Scientist: The target is a DUF234 domain-containing protein from Campylobacter: MRFFFYFIYPNLNLVAMKKHNELIEIIQENLEKYQSFTFELLCKEFLAKKLKVNQVYSFWNYYHEIDLYYHENNFCVLGEVKFKERKICKNILNTLKNKAKQLQIQPNLYVLFSKQGFSKELVLNKERNLLLYTLDDFDFLIKD

The starting nanobody, numbered sequentially along its chain, is: EVQLVESGGGLVQAGGSLRLSCVASGITVSNSAMAWYRQPPGNERDWVATIQGDRINYADSVKGRFTVSRDNAKNTLYLQMNSLEPEDTATYYCWDITHDIWGQGTLVTVSS

Predicted structure:
């Protein structure tokens, strides 16, 4: 359903005129954005189930944006989602920690979601309160 | 192979104390973020406490009464529960967050 409304419905004139090559180009240009949006939604759902909470949020203020945010009942989790062709390195974690410091928040857990995985440095020196997930971990959501 | 086994639950009167143990095998407790959860009869599981390195956080309902500790030599996580109330009646679970492993739980019943 979402593929149709995102790609086909706005381009019904191209479909009706049988200009399939132009439609394929439009789909290809927007596919990364669609996949990135879907990945972030899945990460929020995955994390909410993992933490036994109703919902995980995003955080915004004038200075900072955090993709994954949960803070209730003294339990605080911050996270980032990267749907890129590059592995996540320690700089992403350090940026997230700096955001926590600026917001005067002391998270219990940090969570990173990556399409392509994580650098060897991040994995080998993984901090105890850091959770690392990839697409492969989403099999958990398929199991009822 | 990889297991968490809780113990130490039982029947205790209000105002009493219990110490729960979570013995790990196949993983190292000191290398993990660990948590205690509880499930009151007829309710969902609720977070109780988290330990990560030397940092411990507690839910407001148990702060000041419950203490988390660990013994790395015994590969064991503890929950010391003092000043128990009937509302603390639940099955208590330990969770290795890092490895996503749950124990089977231990029942605590607090009578008035």
């Amino acid at each position: 359903m979402r593929f149709f409304f995102y790609f086909i419905y706005p381009n019904l004139n191209l479909v009706a005129m049988k200009k399939h090559n132009e439609l394929i180009e439009i789909i290809q240009e927007n596919l990364e954005k669609y996949q990135s949006f879907t990945f972030e939604l899945l990460c929020k759902e995955f994390l909410a189930k993992k933490l036994k909470v109703n919902q995980v949020y995003s955080f915004w203020n004038y200075y900072h944006e955090i993709d994954l945010y949960y803070h209730e009942n003294n339990f605080c989790v911050l996270g980032e989602v990267k749907f890129k062709e590059r592995k996540i390195c320690k700089n992403i974690l350090n940026t997230l920690k700096n955001k926590a410091k600026q917001l005067q928040i002391q998270p219990n857990l940090y969570v990173l979601f990556s399409k392509q995985g994580f650098s060897k440095e991040l994995v080998l020196n993984k901090e105890r309160n850091l959770l690392l997930y990839t697409l492969d971990d989403f099999d958990f959501l398929i199991k009822d | 192979e990889v297991q968490l086994v809780e113990s130490g639950g039982g029947l205790v009167q209000a105002g009493g104390s219990l110490r729960l143990s979570c013995v790990a095998s196949g993983i190292t407790v000191s290398n993990s973020a660990m948590a205690w959860y509880r499930q009151p009869p007829g309710n969902e599981r609720d977070w109780v406490a988290t330990i990560q390195g030397d940092r411990i956080n507690y839910a407001d309902s148990v702060k000041g009464r419950f203490t988390v500790s660990r013994d790395n030599a015994k590969n064991t996580l503890y929950l010391q529960m003092n000043s128990l109330e009937p509302e603390d009646t639940a099955t208590y679970y330990c969770w290795d967050i890092t490895h996503d492993i749950w124990g089977q739980g231990t029942l605590v019943t607090v009578s008035s």

All structures and binding effects here are computed predictions, not measurements.

Is predicted binding diminished by the nanobody mutation A33V?

Colleague: No, it is enhanced. Ala33 in CDR1 only grazes the target's Arg128 and Asn129, whereas valine packs against both, probably filling spare room. A33V enters the baseline, our best design so far.

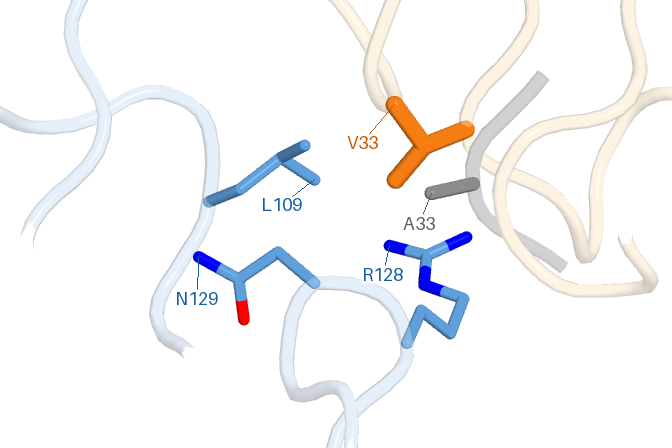
A33V beside Leu109, Arg128 and Asn129, with the old side chain gray, the new one orange and target residues blue. Here and below, any dashes link polar atoms that lie close in one sampled model; a bond that most other predictions lack is treated as absent in the text.

Scientist: With Q52Y, is the binder expected to become less sticky?

Colleague: No, stickier, so it is kept. Gln52 in CDR2 rests on the target's Asn129, and tyrosine's broad ring also covers Arg128. Around it, the binder's Val33 shifts from Arg128 to Leu109, Thr98 packs on Arg128, and Arg45 meets the target's Lys52, while Ser30 loses its backbone hydrogen bond to Arg128.

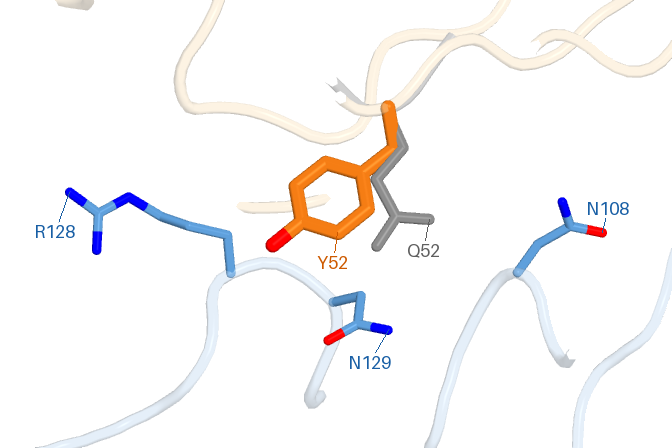
Q52Y with target residues Asn108, Arg128 and Asn129.

Scientist: Is complex formation predicted to be favoured or disfavoured by S32N?

Colleague: Favoured, and it joins the baseline. Ser32 in CDR1 has no lasting contact, but asparagine's slightly longer reach seems to let it hydrogen-bond to the target's Arg128. The binder's Thr50 also settles against Asn108.

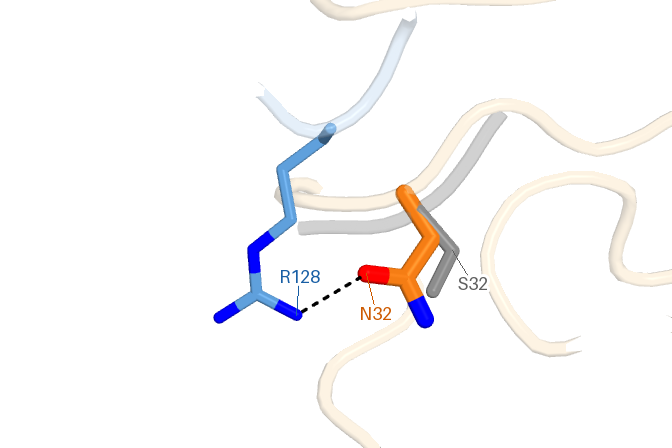
S32N with the target's Arg128.

Scientist: Does T50P diminish modelled binding?

Colleague: Yes, greatly. Thr50 in CDR2 packs against the target's Asn108, and with proline no reliable complex emerges. Proline lacks a backbone NH and may distort this stretch. We keep threonine.

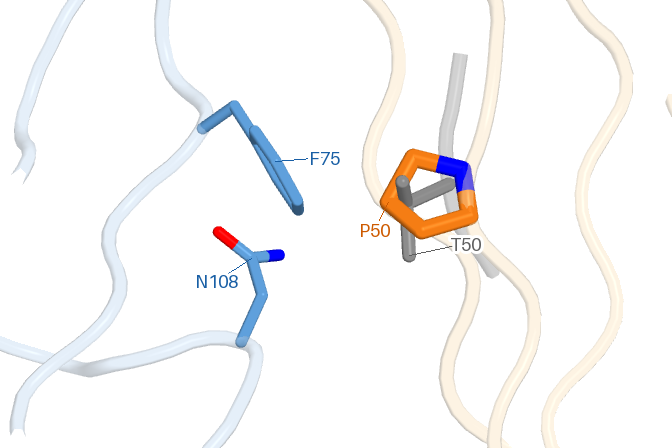
T50P with target residues Phe75 and Asn108.

Scientist: Should Y52V make the binder less sticky?

Colleague: Yes, far less in the prediction, so it is dropped. Tyr52 lies against the target's Arg128 and Asn129, while the valine variant has no dependable placement. Valine is probably too short to replace the ring.

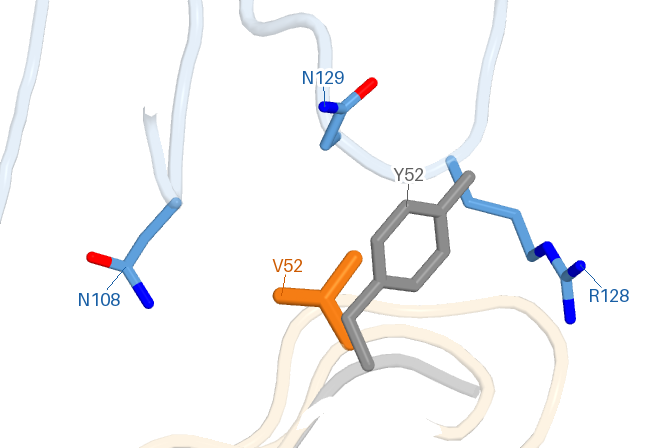
Y52V with target residues Asn108, Arg128 and Asn129.

Scientist: Does D100Q favour or disfavour the computed complex?

Colleague: It strongly disfavours it. Asp100 in CDR3 forms a salt bridge with the target's Lys50. Neutral glutamine cannot, which may be why the binding arrangement becomes uncertain. Aspartate stays.

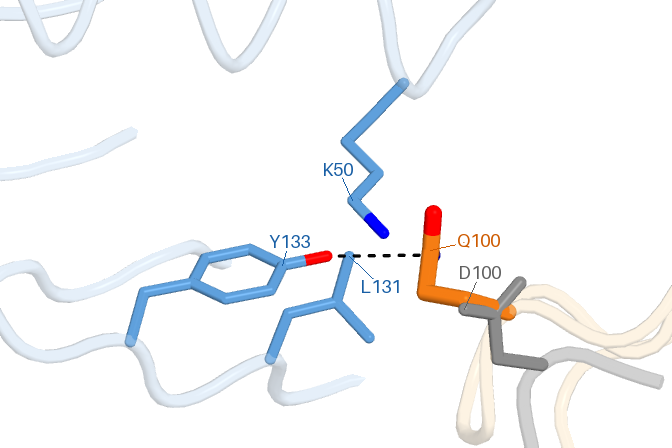
D100Q with target residues Lys50, Leu131 and Tyr133.

Scientist: Is predicted binding weakened by Y52W?

Colleague: Yes, sharply. Tryptophan keeps tyrosine's contact with the target's Asn129 but loses Arg128. A ring alone seems insufficient, and the bulkier one may fit poorly. Tyrosine remains.

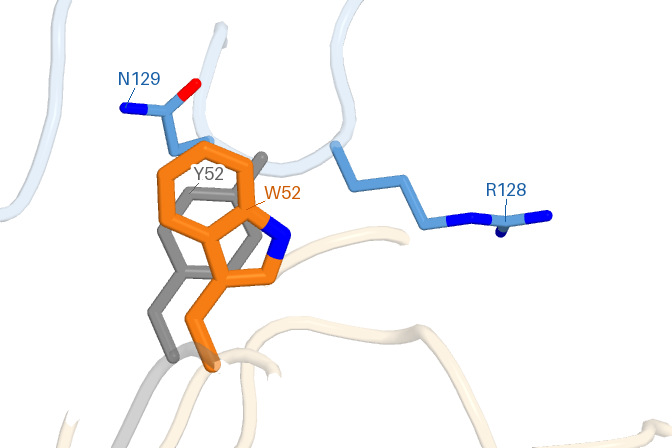
Y52W with target residues Arg128 and Asn129.

Scientist: With V29I and G53R together, is the binder expected to be less sticky?

Colleague: No, stickier, and both are carried forward. Neither position 29 in CDR1 nor 53 in CDR2 holds a steady contact before or after. The binder's Arg55 even loses its packing on the target's Gln106 and its hydrogen bonds to the Gln106 and Pro107 backbone. The contacts don't explain the gain, and neither mutation can be credited alone.

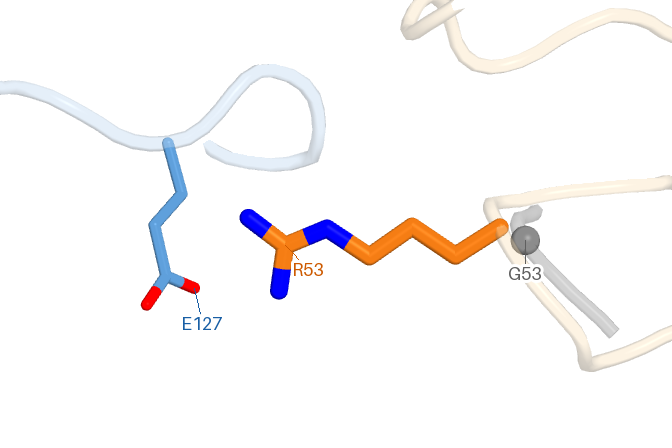
G53R with the target's Glu127.

Scientist: Is the modelled complex favoured or disfavoured by N32K?

Colleague: Heavily disfavoured, so Asn32 stays. Asparagine hydrogen-bonds to the target's Arg128, whereas lysine yields no trustworthy complex. A long, positive side chain beside arginine plausibly brings repulsion.

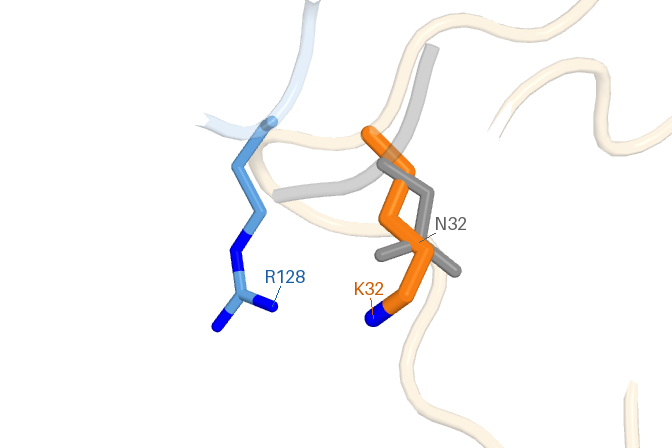
N32K with the target's Arg128.

Scientist: Do R53P and D100K together diminish predicted binding?

Colleague: Yes, severely, and both are discarded. No convincing complex forms. Arg53 has no steady contact to lose, though proline could bend CDR2. Lysine replaces the Asp100 salt bridge partner of the target's Lys50 with a like charge. Either could contribute.

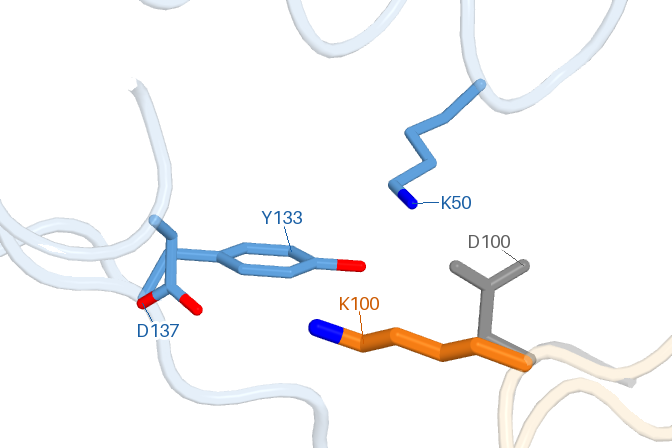
D100K, laid onto the earlier design's pose, with target residues Lys50, Tyr133 and Asp137.

Scientist: Would Y52N with R55T leave the binder less sticky?

Colleague: Yes, much less, as modelled, so neither is kept. Asn52 only brushes the target's Asn129, giving up tyrosine's packing there and on Arg128. Thr55 in CDR2 loses arginine's faint contacts with Gln106, Pro107 and Asn129. The binder's Asn31 gains packing on Arg128, and Arg45 on the target's Lys52, though that brings like charges together. The missing ring is a likely cause, but it isn't isolated.

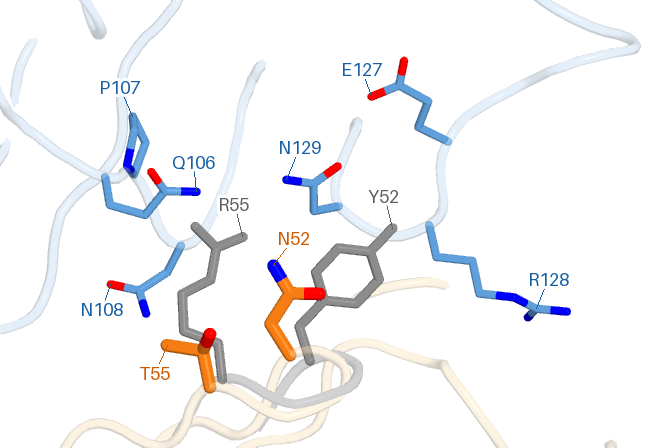
Y52N and R55T with target residues Gln106, Pro107, Asn108, Glu127, Arg128 and Asn129.

Scientist: Is complex formation predicted to be favoured or disfavoured by D100N?

Colleague: Strongly disfavoured. Asp100 both packs against the target's Lys50 and pairs with its charge, while asparagine hardly reaches it. Their shapes are nearly identical, so the charge appears decisive. The baseline stands.

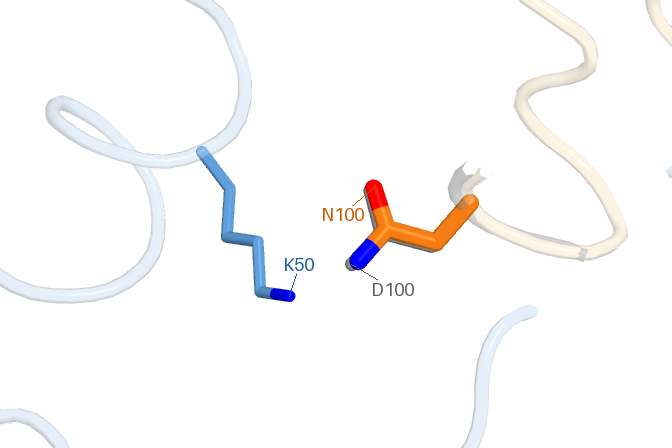
D100N with the target's Lys50.

Scientist: Is computed binding diminished by A59K with W95Y?

Colleague: No, it is about the same, so the baseline is unchanged. In CDR3, Trp95 packs on the target's Lys50 and Leu51, whereas tyrosine hydrogen-bonds to Lys50. In CDR2, Ala59 skims Asn73 and Asn74, and lysine skims only Asn73. The binder's Arg55 regains its Gln106 and Pro107 contacts, while Asp60 loses a backbone hydrogen bond to Asn73. Gains and losses may cancel.

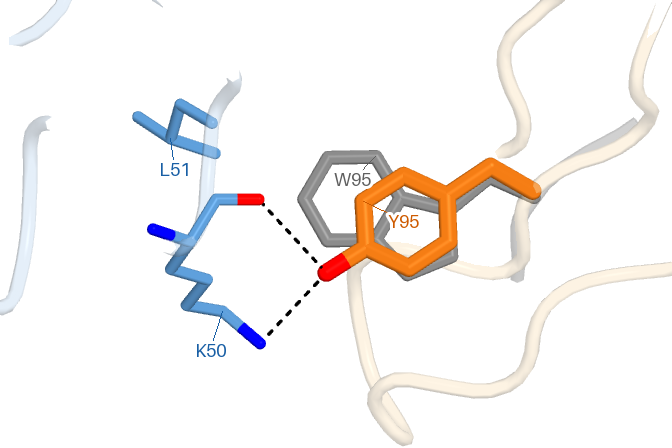
W95Y with target residues Lys50 and Leu51.

Scientist: With N31S and Y52L, is the binder expected to become less sticky?

Colleague: Yes, far less, and both are dropped. In CDR1, Ser31 packs on and hydrogen-bonds to the target's Arg128, which Asn31 only grazes. Leu52, however, keeps Asn129 and loses Arg128. The binder's Arg45, Trp47 and Arg55 add packing on the target's Lys52, Asn73 and Gln106, respectively. These additions seem unable to replace tyrosine, though the pair's effects can't be separated.

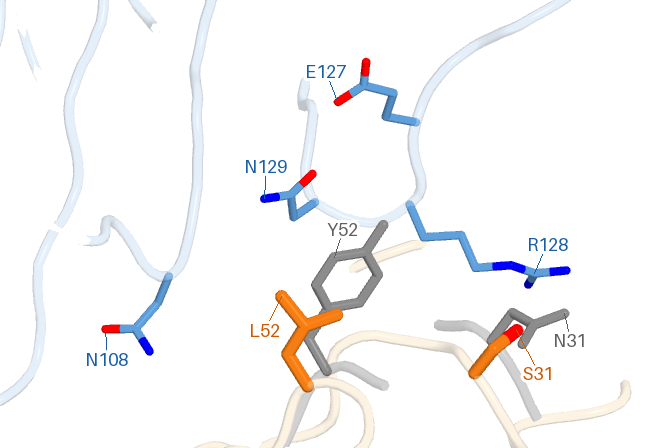
Y52L and N31S with target residues Asn108, Glu127, Arg128 and Asn129.

Scientist: Does N32Q favour or disfavour the predicted complex?

Colleague: It disfavours it, so asparagine stays. The hydrogen bond to the target's Arg128 fades to a glancing contact, although the binder's Arg55 re-engages Gln106. Glutamine's extra carbon probably misplaces the amide.

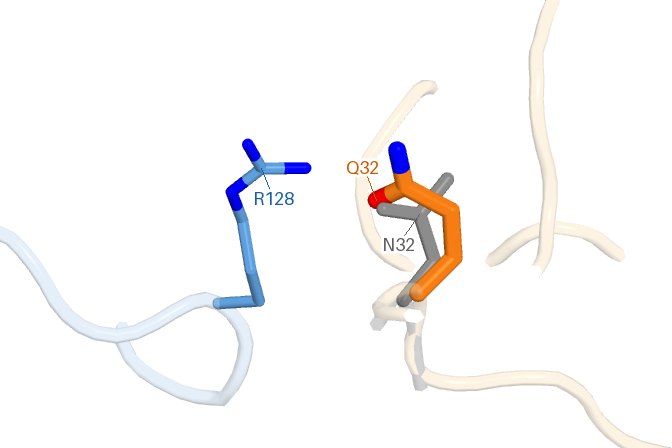
N32Q with the target's Arg128.

Scientist: Is modelled binding diminished by Y52N with R55K?

Colleague: Yes, greatly, and neither is adopted. Lys55 hydrogen-bonds to the target's Gln106, which arginine only skims, but Asn52 loses Arg128 and scarcely meets Asn129. The binder's Val33 leaves Leu109, while Asn31 again packs on Arg128 and Arg45 against the like-charged Lys52. Both rounds containing Y52N fall sharply, which suggests tyrosine's loss is responsible.

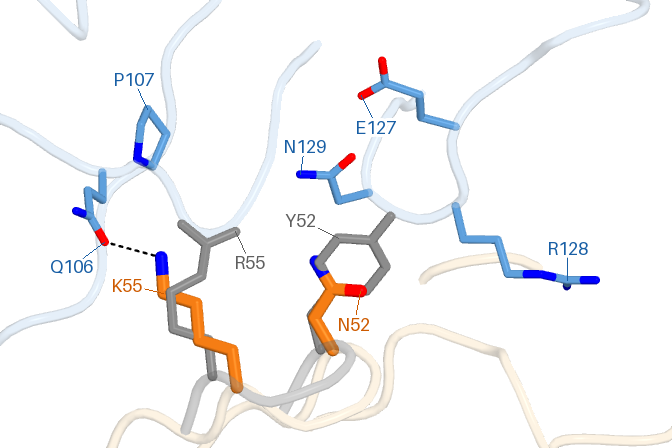
Y52N and R55K with target residues Gln106, Pro107, Glu127, Arg128 and Asn129.

Scientist: Which design comes out best overall?

Colleague: The one carrying V29I, S32N, A33V, Q52Y and G53R. It is predicted to bind far better than the start, with a confidently modelled interface: EVQLVESGGGLVQAGGSLRLSCVASGITISNNVMAWYRQPPGNERDWVATIYRDRINYADSVKGRFTVSRDNAKNTLYLQMNSLEPEDTATYYCWDITHDIWGQGTLVTVSS

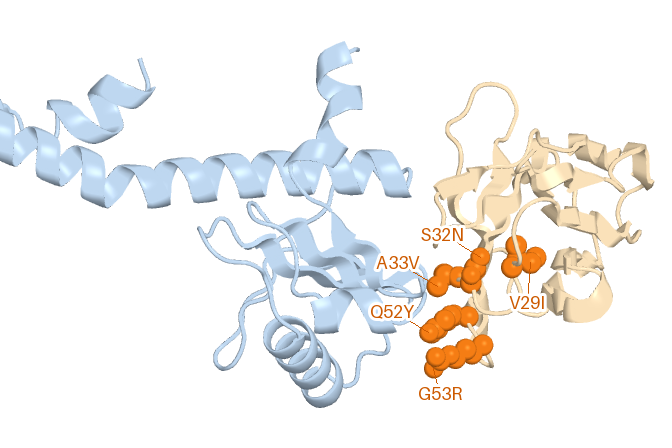
The whole final complex, with the target pale blue, the binder pale orange and side chains that differ from the start as orange spheres.

Scientist: What does this target want from a binder?

Colleague: The predictions favour close coverage of its Arg128 and Asn129 loop. That means tyrosine at binder position 52 to span both, asparagine at 32 to hydrogen-bond to Arg128, and a compact hydrophobic valine at 33 against Asn129 and Leu109. They also favour negatively charged aspartate at 100, facing the target's Lys50.

The binder's Tyr37, Trp95 and Trp102 cover the target's Lys50 to Lys52 stretch, though tyrosine at 95 is tolerated alongside A59K. Binder residues Trp47, Tyr58 and Asp60 meet the target's Asn73 to Phe75 region, Thr50 and Asn57 meet Asn108, and Ile97 and Thr98 meet Leu109 and Arg128. Most of these supporting positions are untested. Ile29 and Arg53 help as a pair, for unclear reasons.

The predictions argue against proline at binder position 50, longer side chains at 32, smaller or bulkier replacements for Tyr52, and removing the negative charge at 100.